Scientist: The target is the acid stress-induced BolA-like protein IbaG/YrbA from Pleionea mediterranea: MAPEEIKQILEQAFDGADVAADGDGSHFKVRLVSETFDGLRPVKKQQMVYQVLNDHIKSGAIHALSIETYTPQEWEKASKLQLG

The starting antibody Fv, numbered sequentially along each chain, is: VH: QVQLPESGPRLVKPSETLSLTCSVSGESINNVEYVWTWIRQHPGKGLEWIGNIHASGSTNYSPSLKTRLTISIDTSKNQFYLRLNSATAADTAVYYCARALHVRYGKSTSSYIMDVWGQGTTVTVSS VL: DIVMTQSPLSLPVTPGEPASISCRSSQSLLHSDGDNALDWYLQKPGQSPQLLIYLVDDRASGVPDRFSGSGSGTYFTLKISRVEAEDVGVYYCMQSIQLPLTFGQGTKVEIK

Structure prediction before any mutation:
Amino acid sequence: MAPEEIKQILEQAFDGADVAADGDGSHFKVRLVSETFDGLRPVKKQQMVYQVLNDHIKSGAIHALSIETYTPQEWEKASKLQLG
Amino acid sequence: QVQLPESGPRLVKPSETLSLTCSVSGESINNVEYVWTWIRQHPGKGLEWIGNIHASGSTNYSPSLKTRLTISIDTSKNQFYLRLNSATAADTAVYYCARALHVRYGKSTSSYIMDVWGQGTTVTVSS
Amino acid sequence: DIVMTQSPLSLPVTPGEPASISCRSSQSLLHSDGDNALDWYLQKPGQSPQLLIYLVDDRASGVPDRFSGSGSGTYFTLKISRVEAEDVGVYYCMQSIQLPLTFGQGTKVEIK
């Protein structure tokens, strides 16, 4: 599975979201910025992403996934600090 | 629903290896949301985290046990395992497996929420 | 290692009355980009532990609203607004801000 496919799936599920995806075909890293995360705790944001990708996780197309989830406000702060 | 029965010998002799299996039912162990966890409870005492394993095979071990500890996973059998070498009487405990939701904060910081627990299995280390 | 200290260790209660358990950590459980990594577990007599409250104040599925959590940094509280007979057991706080994960000593709640 290509990182671009993950990006497209997430862009379709989270309208207006800023999605970045990278990976090597089975191990993927995703950053998702969406207003739908407003007021939610990190665990809830994360569960929303897993729910969208569930079929690909179950099939093994996604073997390992690191996700970062932000509201636009959170991302504005994080991107300026560029914390790791 | 999701169940995590533990199995293995109830009695282990000192210096031998304590080996346990956690069989996951009701969902696939190959799930990136979770890490698979071992916890123990000594007689009359509280809870002690032993370690965890991700479906990718990545592990974290309690520093106090890591020189004797191996946690492994077999996704084809939907099982993960605890191996603790050179057992002593101090290893006598009830052993639990648990599913932990892996919560990520930014790039590198995590927390773990153990939302499903096995029923526990008692292991006694004695001559 | 982060040391988790609970108080009281034994809490006899009368059904219908409130109960409160405190948990202190030797280091802050607050992550700069997230919540406090503090959870509460209940171990009823003869049972395995079960998740009660996660991330300070979110109730796990099926947990009644008489249970509530609060706190930040190094001091946290679990409250039961009206204790029921089925609430007996040992309550543990746990931190997951850093490895190894560590639990409090437990608070035994029992009917007096």

Colleague: All structures and binding changes here are computed predictions, with no measurement to confirm them.

Scientist: Is the mutant with heavy Ile113Thr, light Asp35Tyr and light Asp57Gly a gain or a loss for binding?

Colleague: A large predicted loss, so the starting design remains the incumbent. Both aspartates form salt bridges with target Arg41, while heavy Ile113 only grazes target Val43. The mutant cannot be placed reliably on the target. Removing two negative charges around one arginine is a plausible cause.

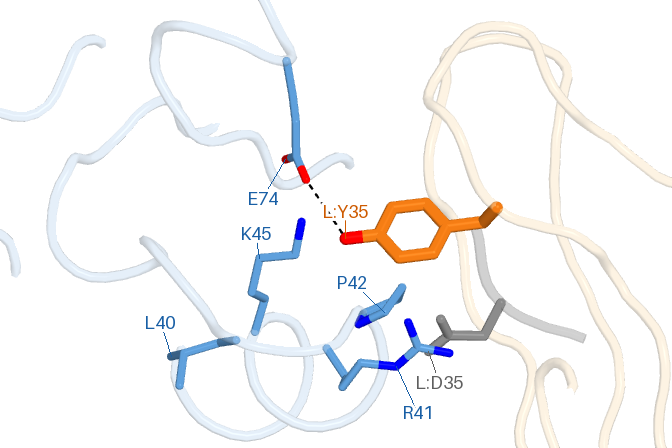
Light Asp35Tyr, with the old side chain gray, the new one orange, and target residues including Arg41 and Pro42 blue. Dashes in these pictures mark polar contacts in a single prediction; the discussion ignores those that don't recur across predictions.

Scientist: Are heavy Tyr105Trp and light Tyr54Asp good or bad news for binding?

Colleague: Bad news, by prediction. In the incumbent, heavy Tyr105 rests on target Pro42, and light Tyr54, a framework residue, hydrogen-bonds to target Lys44. An aspartate might seem suited to that lysine, but no dependable structure emerges to show what either replacement does.

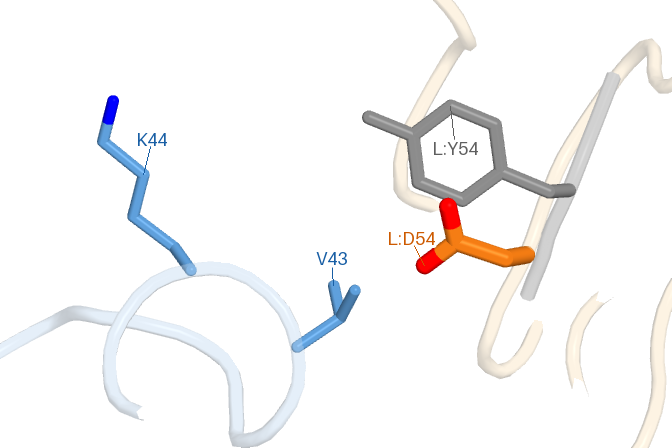
Light Tyr54Asp with target Val43 and Lys44.

Scientist: Do heavy Ile113Leu, light Asp35Trp and light Tyr54Phe undermine the incumbent or build on it?

Colleague: They are predicted to keep pace, and are not adopted. Light Trp35 trades the salt bridge for packing against target Arg41 and Pro42. Light Phe54 gives up its hydrogen bond and leans on target Val43, which heavy residue 113 still just brushes. Neither polar contact seems essential, perhaps because aromatic packing compensates.

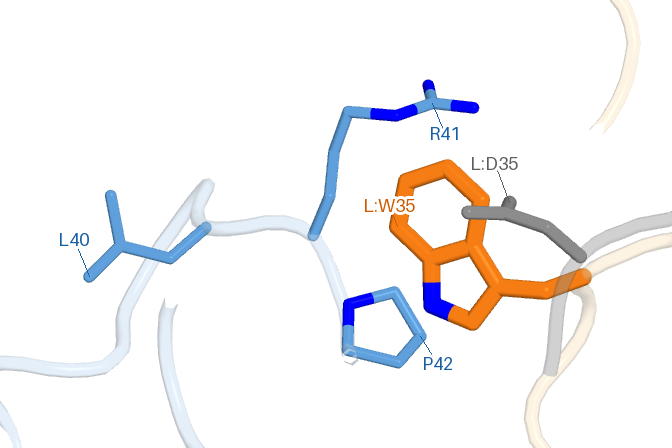
Light Asp35Trp with target Leu40, Arg41 and Pro42.

Scientist: Assess whether heavy Glu33Gln with light Asp33Glu is likely to gain or lose affinity.

Colleague: Neither; predicted affinity holds, and the incumbent stays. Heavy residue 33 lies against target Tyr50 with or without its charge. Light residue 33 goes from no steady contact to grazing target Pro42, apparently too little to matter.

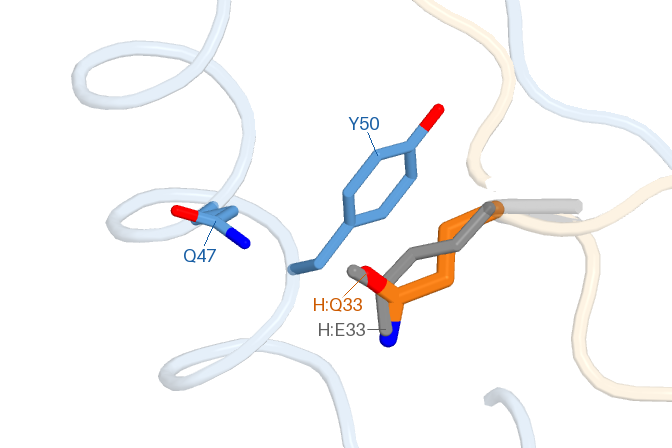
Heavy Glu33Gln with target Gln47 and Tyr50.

Scientist: Is heavy Val103Ile with light Asp33Glu worth synthesizing for tighter binding?

Colleague: Probably not; computed binding looks unchanged. In CDR-H3, isoleucine covers the same nonpolar patch as valine, target Pro42 and Val43, so its extra carbon finds no new partner. Light Glu33 makes no lasting contact.

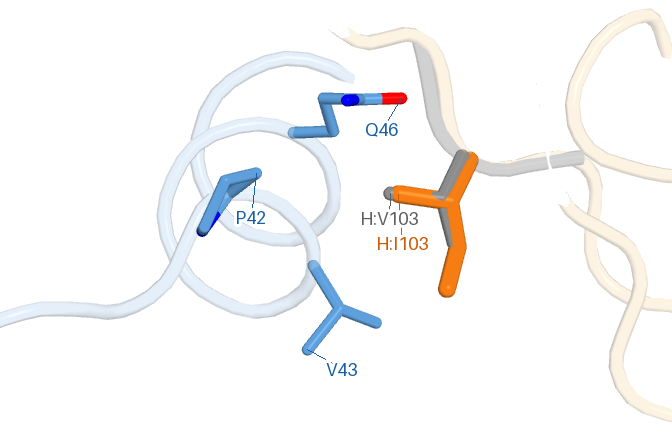
Heavy Val103Ile with target Pro42, Val43 and Gln46.

Scientist: What would you expect from heavy Val103Glu and heavy Tyr105Thr?

Colleague: Expect much weaker binding. Both original residues press on target Pro42, and the valine also meets target Val43. The mutant's binding mode is uncertain, but I infer that adding a charge and removing an aromatic ring suits this hydrophobic patch poorly.

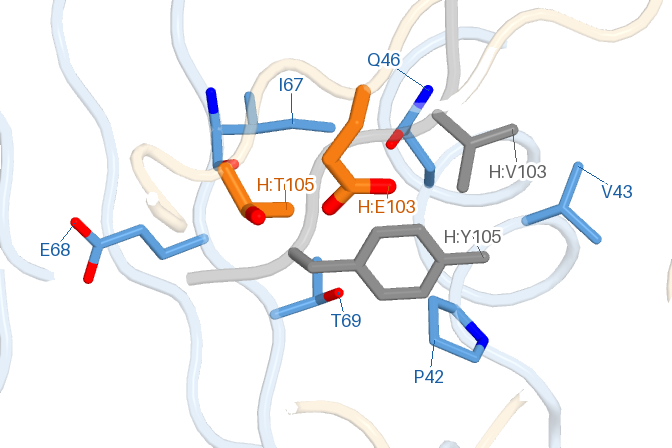
Heavy Val103Glu and Tyr105Thr laid onto the incumbent's pose, with target Pro42, Val43 and Gln46.

Scientist: Is heavy Val32Thr with heavy Gly106Asn a gain or a loss?

Colleague: A predicted wash, so neither is kept. Heavy Val32, in CDR-H1, nestles among target Tyr50, Ile57, His63, Ala64 and Leu65, whereas the more polar threonine only skims the first three. Heavy Asn106, like the glycine, hardly engages the target. The lost packing has no evident cost, which the contacts don't explain.

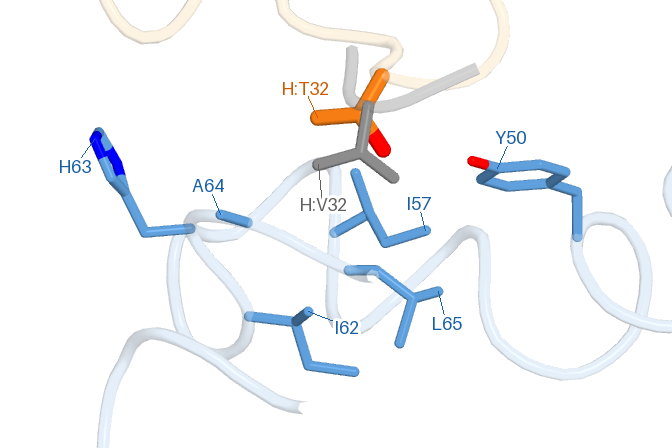
Heavy Val32Thr with target Tyr50, Ile57, His63 and Leu65.

Scientist: Are heavy Ser28Val and heavy Val32Asp good or bad news?

Colleague: Very good news: predicted binding improves greatly, and this mutant becomes the incumbent. Heavy Val28 packs against target Lys58, where serine had no steady contact. Heavy Asp32 exchanges valine's packing for a hydrogen bond to the backbone of target Leu65, while heavy Arg104 loses its own bond to that residue. Heavy Asn31 also settles against target Ile57. A carboxylate may suit an exposed backbone NH on that strand, although the two mutations cannot be credited separately.

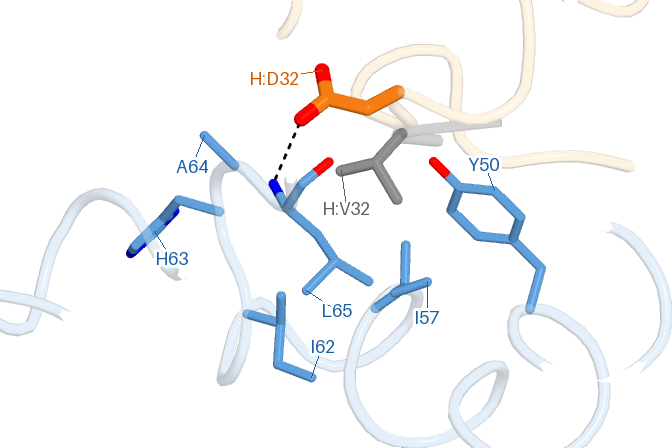
Heavy Val32Asp with target Tyr50, Ile57, Ala64 and Leu65.

Scientist: Do light Leu55Ile and light Asp58Glu undermine this incumbent or build on it?

Colleague: They keep pace in the predictions, so the incumbent stands. Light Ile55 retains the backbone hydrogen bond and packing with target Arg41 but lets go of target Val43. Light Glu58 keeps the salt bridge to that arginine and adds one to target Lys44. Conserving the arginine contacts may be why little changes.

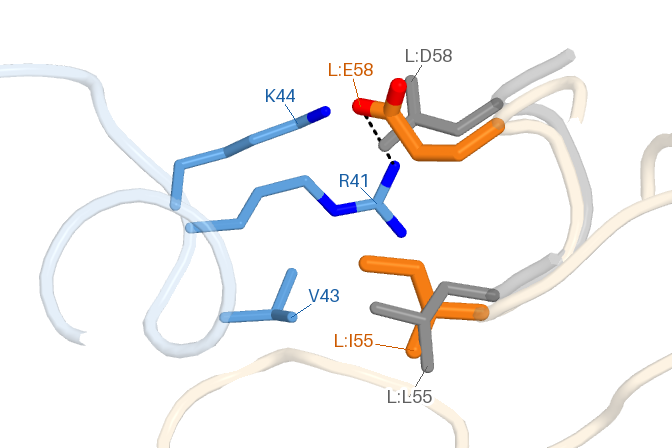
Light Leu55Ile and Asp58Glu with target Arg41, Val43 and Lys44.

Scientist: Is heavy Glu33Asn with light Leu55Phe likely to gain or lose affinity?

Colleague: It is predicted to lose a great deal. In the incumbent, heavy Glu33 lies on target Tyr50, and light Leu55 fits against target Arg41 and Val43. Asparagine may be too short, or phenylalanine too bulky, but without a trustworthy mutant structure both ideas are conjecture.

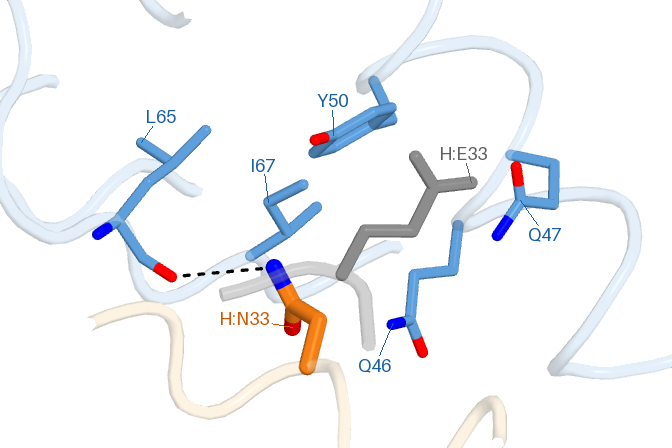
Heavy Glu33Asn with target Gln46, Gln47 and Tyr50.

Scientist: For tighter binding, is heavy Glu33Gln with heavy Met114Ile worth making?

Colleague: Probably not; modelled binding is about the same. Glutamine again preserves the contact with target Tyr50, and heavy residue 114 has no steady contact in either form. Heavy Leu101 loses its packing against target Val43 and Gln47 without an apparent penalty.

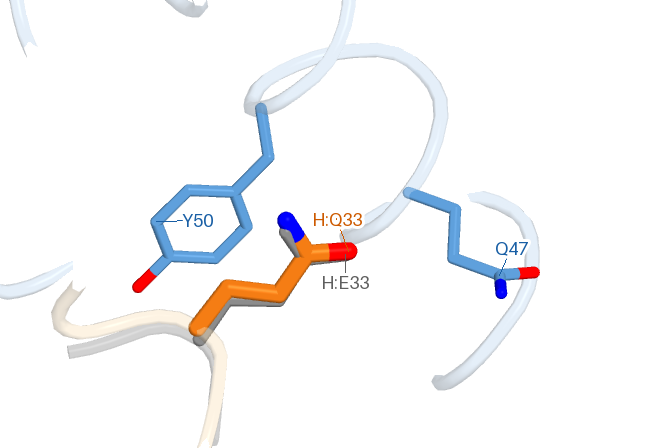
Heavy Glu33Gln beside target Gln47 and Tyr50.

Scientist: What should I expect from heavy Asp32Gln, Glu33Gln and Arg104Pro together?

Colleague: Expect far weaker binding. Heavy Gln32 hydrogen-bonds to the target backbone at His63 instead of Leu65. Heavy Arg104 bonds to target Tyr50 and, through its backbone, to target Gln46; proline, which lacks a backbone NH, makes neither bond. Heavy Gln33 stays on target Tyr50 and is tolerated elsewhere, so suspicion falls on the other two.

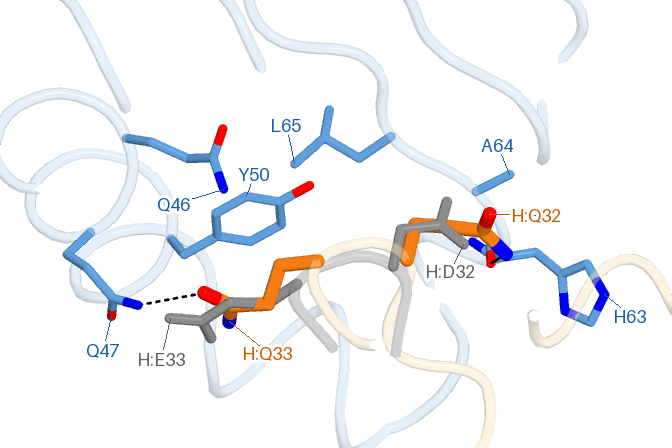
Heavy Asp32Gln and Glu33Gln with target Tyr50, His63 and Leu65.

Scientist: Is heavy Leu101Ile with heavy Lys107Asp a gain or a loss?

Colleague: A predicted gain, and both mutations join the incumbent. The contacts don't account for it. Heavy Ile101 only brushes target Val43, Gln46 and Gln47, where leucine packed against two of them. Heavy Asp107 loses lysine's faint contacts with target Glu68 and Gln82, and heavy Val103 slips off target Pro42.

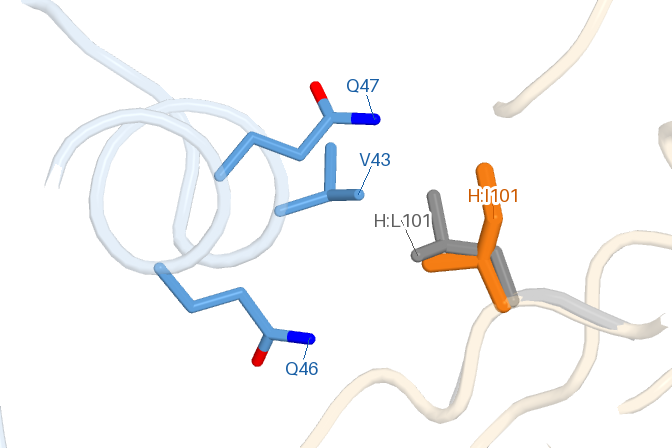
Heavy Leu101Ile with target Val43, Gln46 and Gln47.

Scientist: Are heavy Tyr105Arg and light Asp35Lys good or bad news?

Colleague: Very bad news for predicted binding. They remove the ring resting on target Pro42 and an acid paired with target Arg41. No reliable complex emerges. Since tryptophan is tolerated at light 35, the lost salt bridge alone seems insufficient; repulsion from the new positive charges, or the missing ring, is likelier.

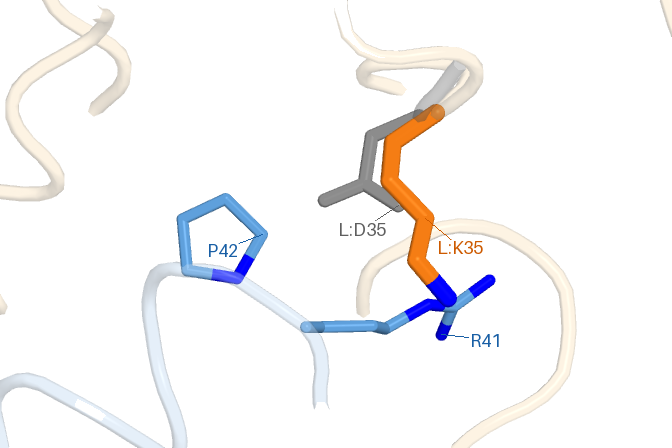
Light Asp35Lys laid onto the incumbent's pose, with target Arg41 and Pro42.

Scientist: Do heavy Glu33Gln, heavy Gly106Leu and light Val56Ala undermine the incumbent or build on it?

Colleague: They build on it, by prediction, and all three carry forward. Heavy Leu106 reaches target Tyr70, giving that ring a hydrophobic partner that glycine could not supply. Heavy Gln33 remains on target Tyr50, and light residue 56 still has no steady contact. Meanwhile, heavy Asn30 gains a hydrogen bond to the backbone of target His63, and heavy Val103 regains target Pro42. The leucine is a plausible contributor, but no mutant isolates it.

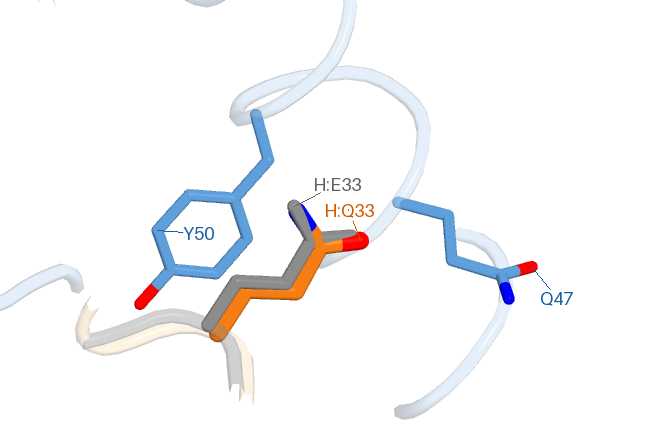
Heavy Glu33Gln shown with target Gln47 and Tyr50.

Scientist: Assess whether light Asp57Tyr with light Asp58Ile gains or loses affinity.

Colleague: Computed affinity falls sharply. Both CDR-L2 salt bridges to target Arg41 disappear, as does the hydrogen bond from light Tyr54 to target Lys44. Both replacements pack against the arginine, and light Tyr57 even hydrogen-bonds to it, which suggests that neutral contacts cannot stand in for this pair of charges.

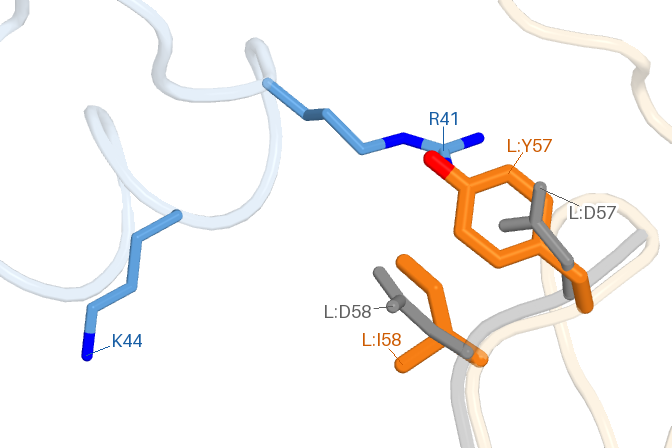
Light Asp57Tyr and Asp58Ile with target Arg41 and Lys44.

Scientist: Is heavy Asn30Ser with heavy Gln33Tyr worth synthesizing?

Colleague: No, it is predicted to bind worse. The shorter heavy Ser30 loses the hydrogen bond to the backbone of target His63, and light Tyr54 loses its bond to target Lys44. Heavy Tyr33 spreads beyond target Tyr50 onto Gln46 and Gln47, but the broader packing apparently doesn't compensate.

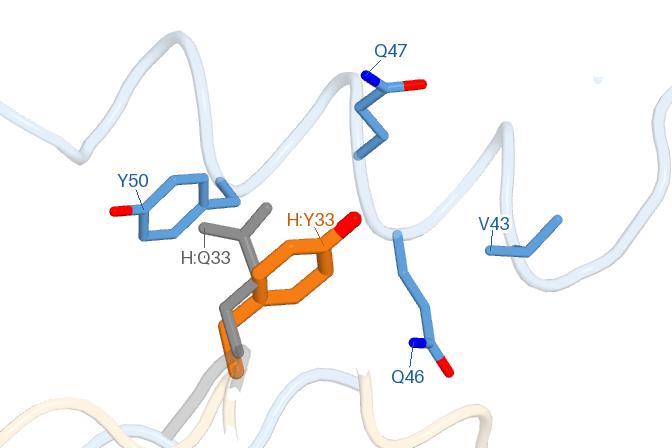
Heavy Gln33Tyr with target Gln46, Gln47 and Tyr50.

Scientist: What would you expect from heavy Asp32Leu, Gln33Val and Arg104Val?

Colleague: Expect much weaker binding. Heavy Leu32 restores the packing that valine made there originally but forfeits the hydrogen bond to target Leu65, and heavy Asn31 leaves target Ile57. Heavy Val33 still meets target Tyr50, and heavy Val104 keeps the backbone bond to target Gln46. That points toward the lost aspartate, though the arginine side chain may matter too.

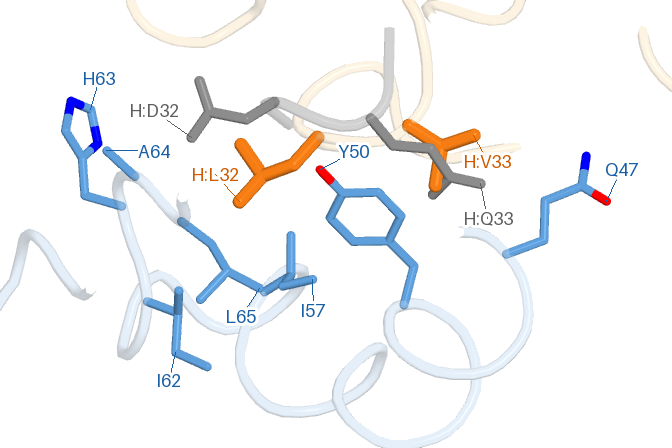
Heavy Asp32Leu and Gln33Val with target Tyr50, Ile57, His63 and Leu65.

Scientist: Which design is best overall?

Colleague: The incumbent carrying heavy Ser28Val, Val32Asp, Glu33Gln, Leu101Ile, Gly106Leu and Lys107Asp, plus light Val56Ala. It has a confidently modelled interface and is predicted to bind far better than the start. Its sequence is: VH: QVQLPESGPRLVKPSETLSLTCSVSGEVINNDQYVWTWIRQHPGKGLEWIGNIHASGSTNYSPSLKTRLTISIDTSKNQFYLRLNSATAADTAVYYCARAIHVRYLDSTSSYIMDVWGQGTTVTVSS VL: DIVMTQSPLSLPVTPGEPASISCRSSQSLLHSDGDNALDWYLQKPGQSPQLLIYLADDRASGVPDRFSGSGSGTYFTLKISRVEAEDVGVYYCMQSIQLPLTFGQGTKVEIK

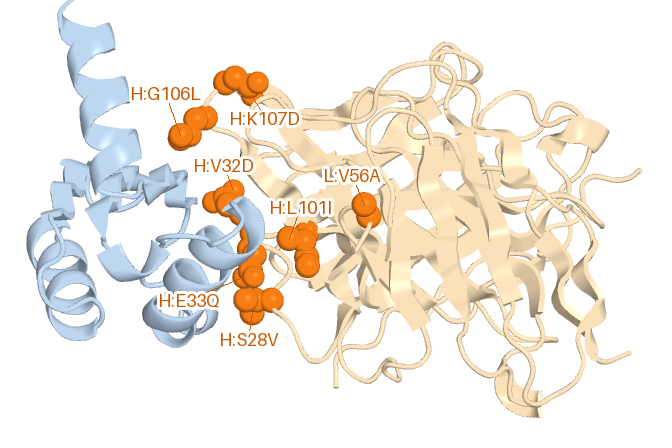
The whole final complex, with the target pale blue, the binder pale orange and side chains that differ from the start as orange spheres.

Scientist: So what does this target want from a binder?

Colleague: The predictions favor negative charge around target Arg41, especially at light 57 and 58, with either acid serving at 58. Light 35 accepts aspartate or tryptophan, light 54 tyrosine or phenylalanine, and light 55 leucine or isoleucine.

In CDR-H3, they favor valine or isoleucine at heavy 103 and tyrosine at heavy 105 over the target's Pro42 and Val43 patch, arginine at heavy 104 with its backbone bonded to target Gln46, and leucine at heavy 106 against target Tyr70. In CDR-H1, they favor short polar side chains that bond to the target backbone: heavy Asp32 at target Leu65 and heavy Asn30 at target His63. Alongside these sit heavy Val28 on target Lys58 and glutamate or glutamine at heavy 33 on target Tyr50.

Because the mutations come in groups, these assignments are inferences. With that caveat, the predictions argue against positive charge near target Arg41, removing both CDR-L2 acids, charging the nonpolar patch, or replacing heavy Asp32, Arg104 or Tyr105.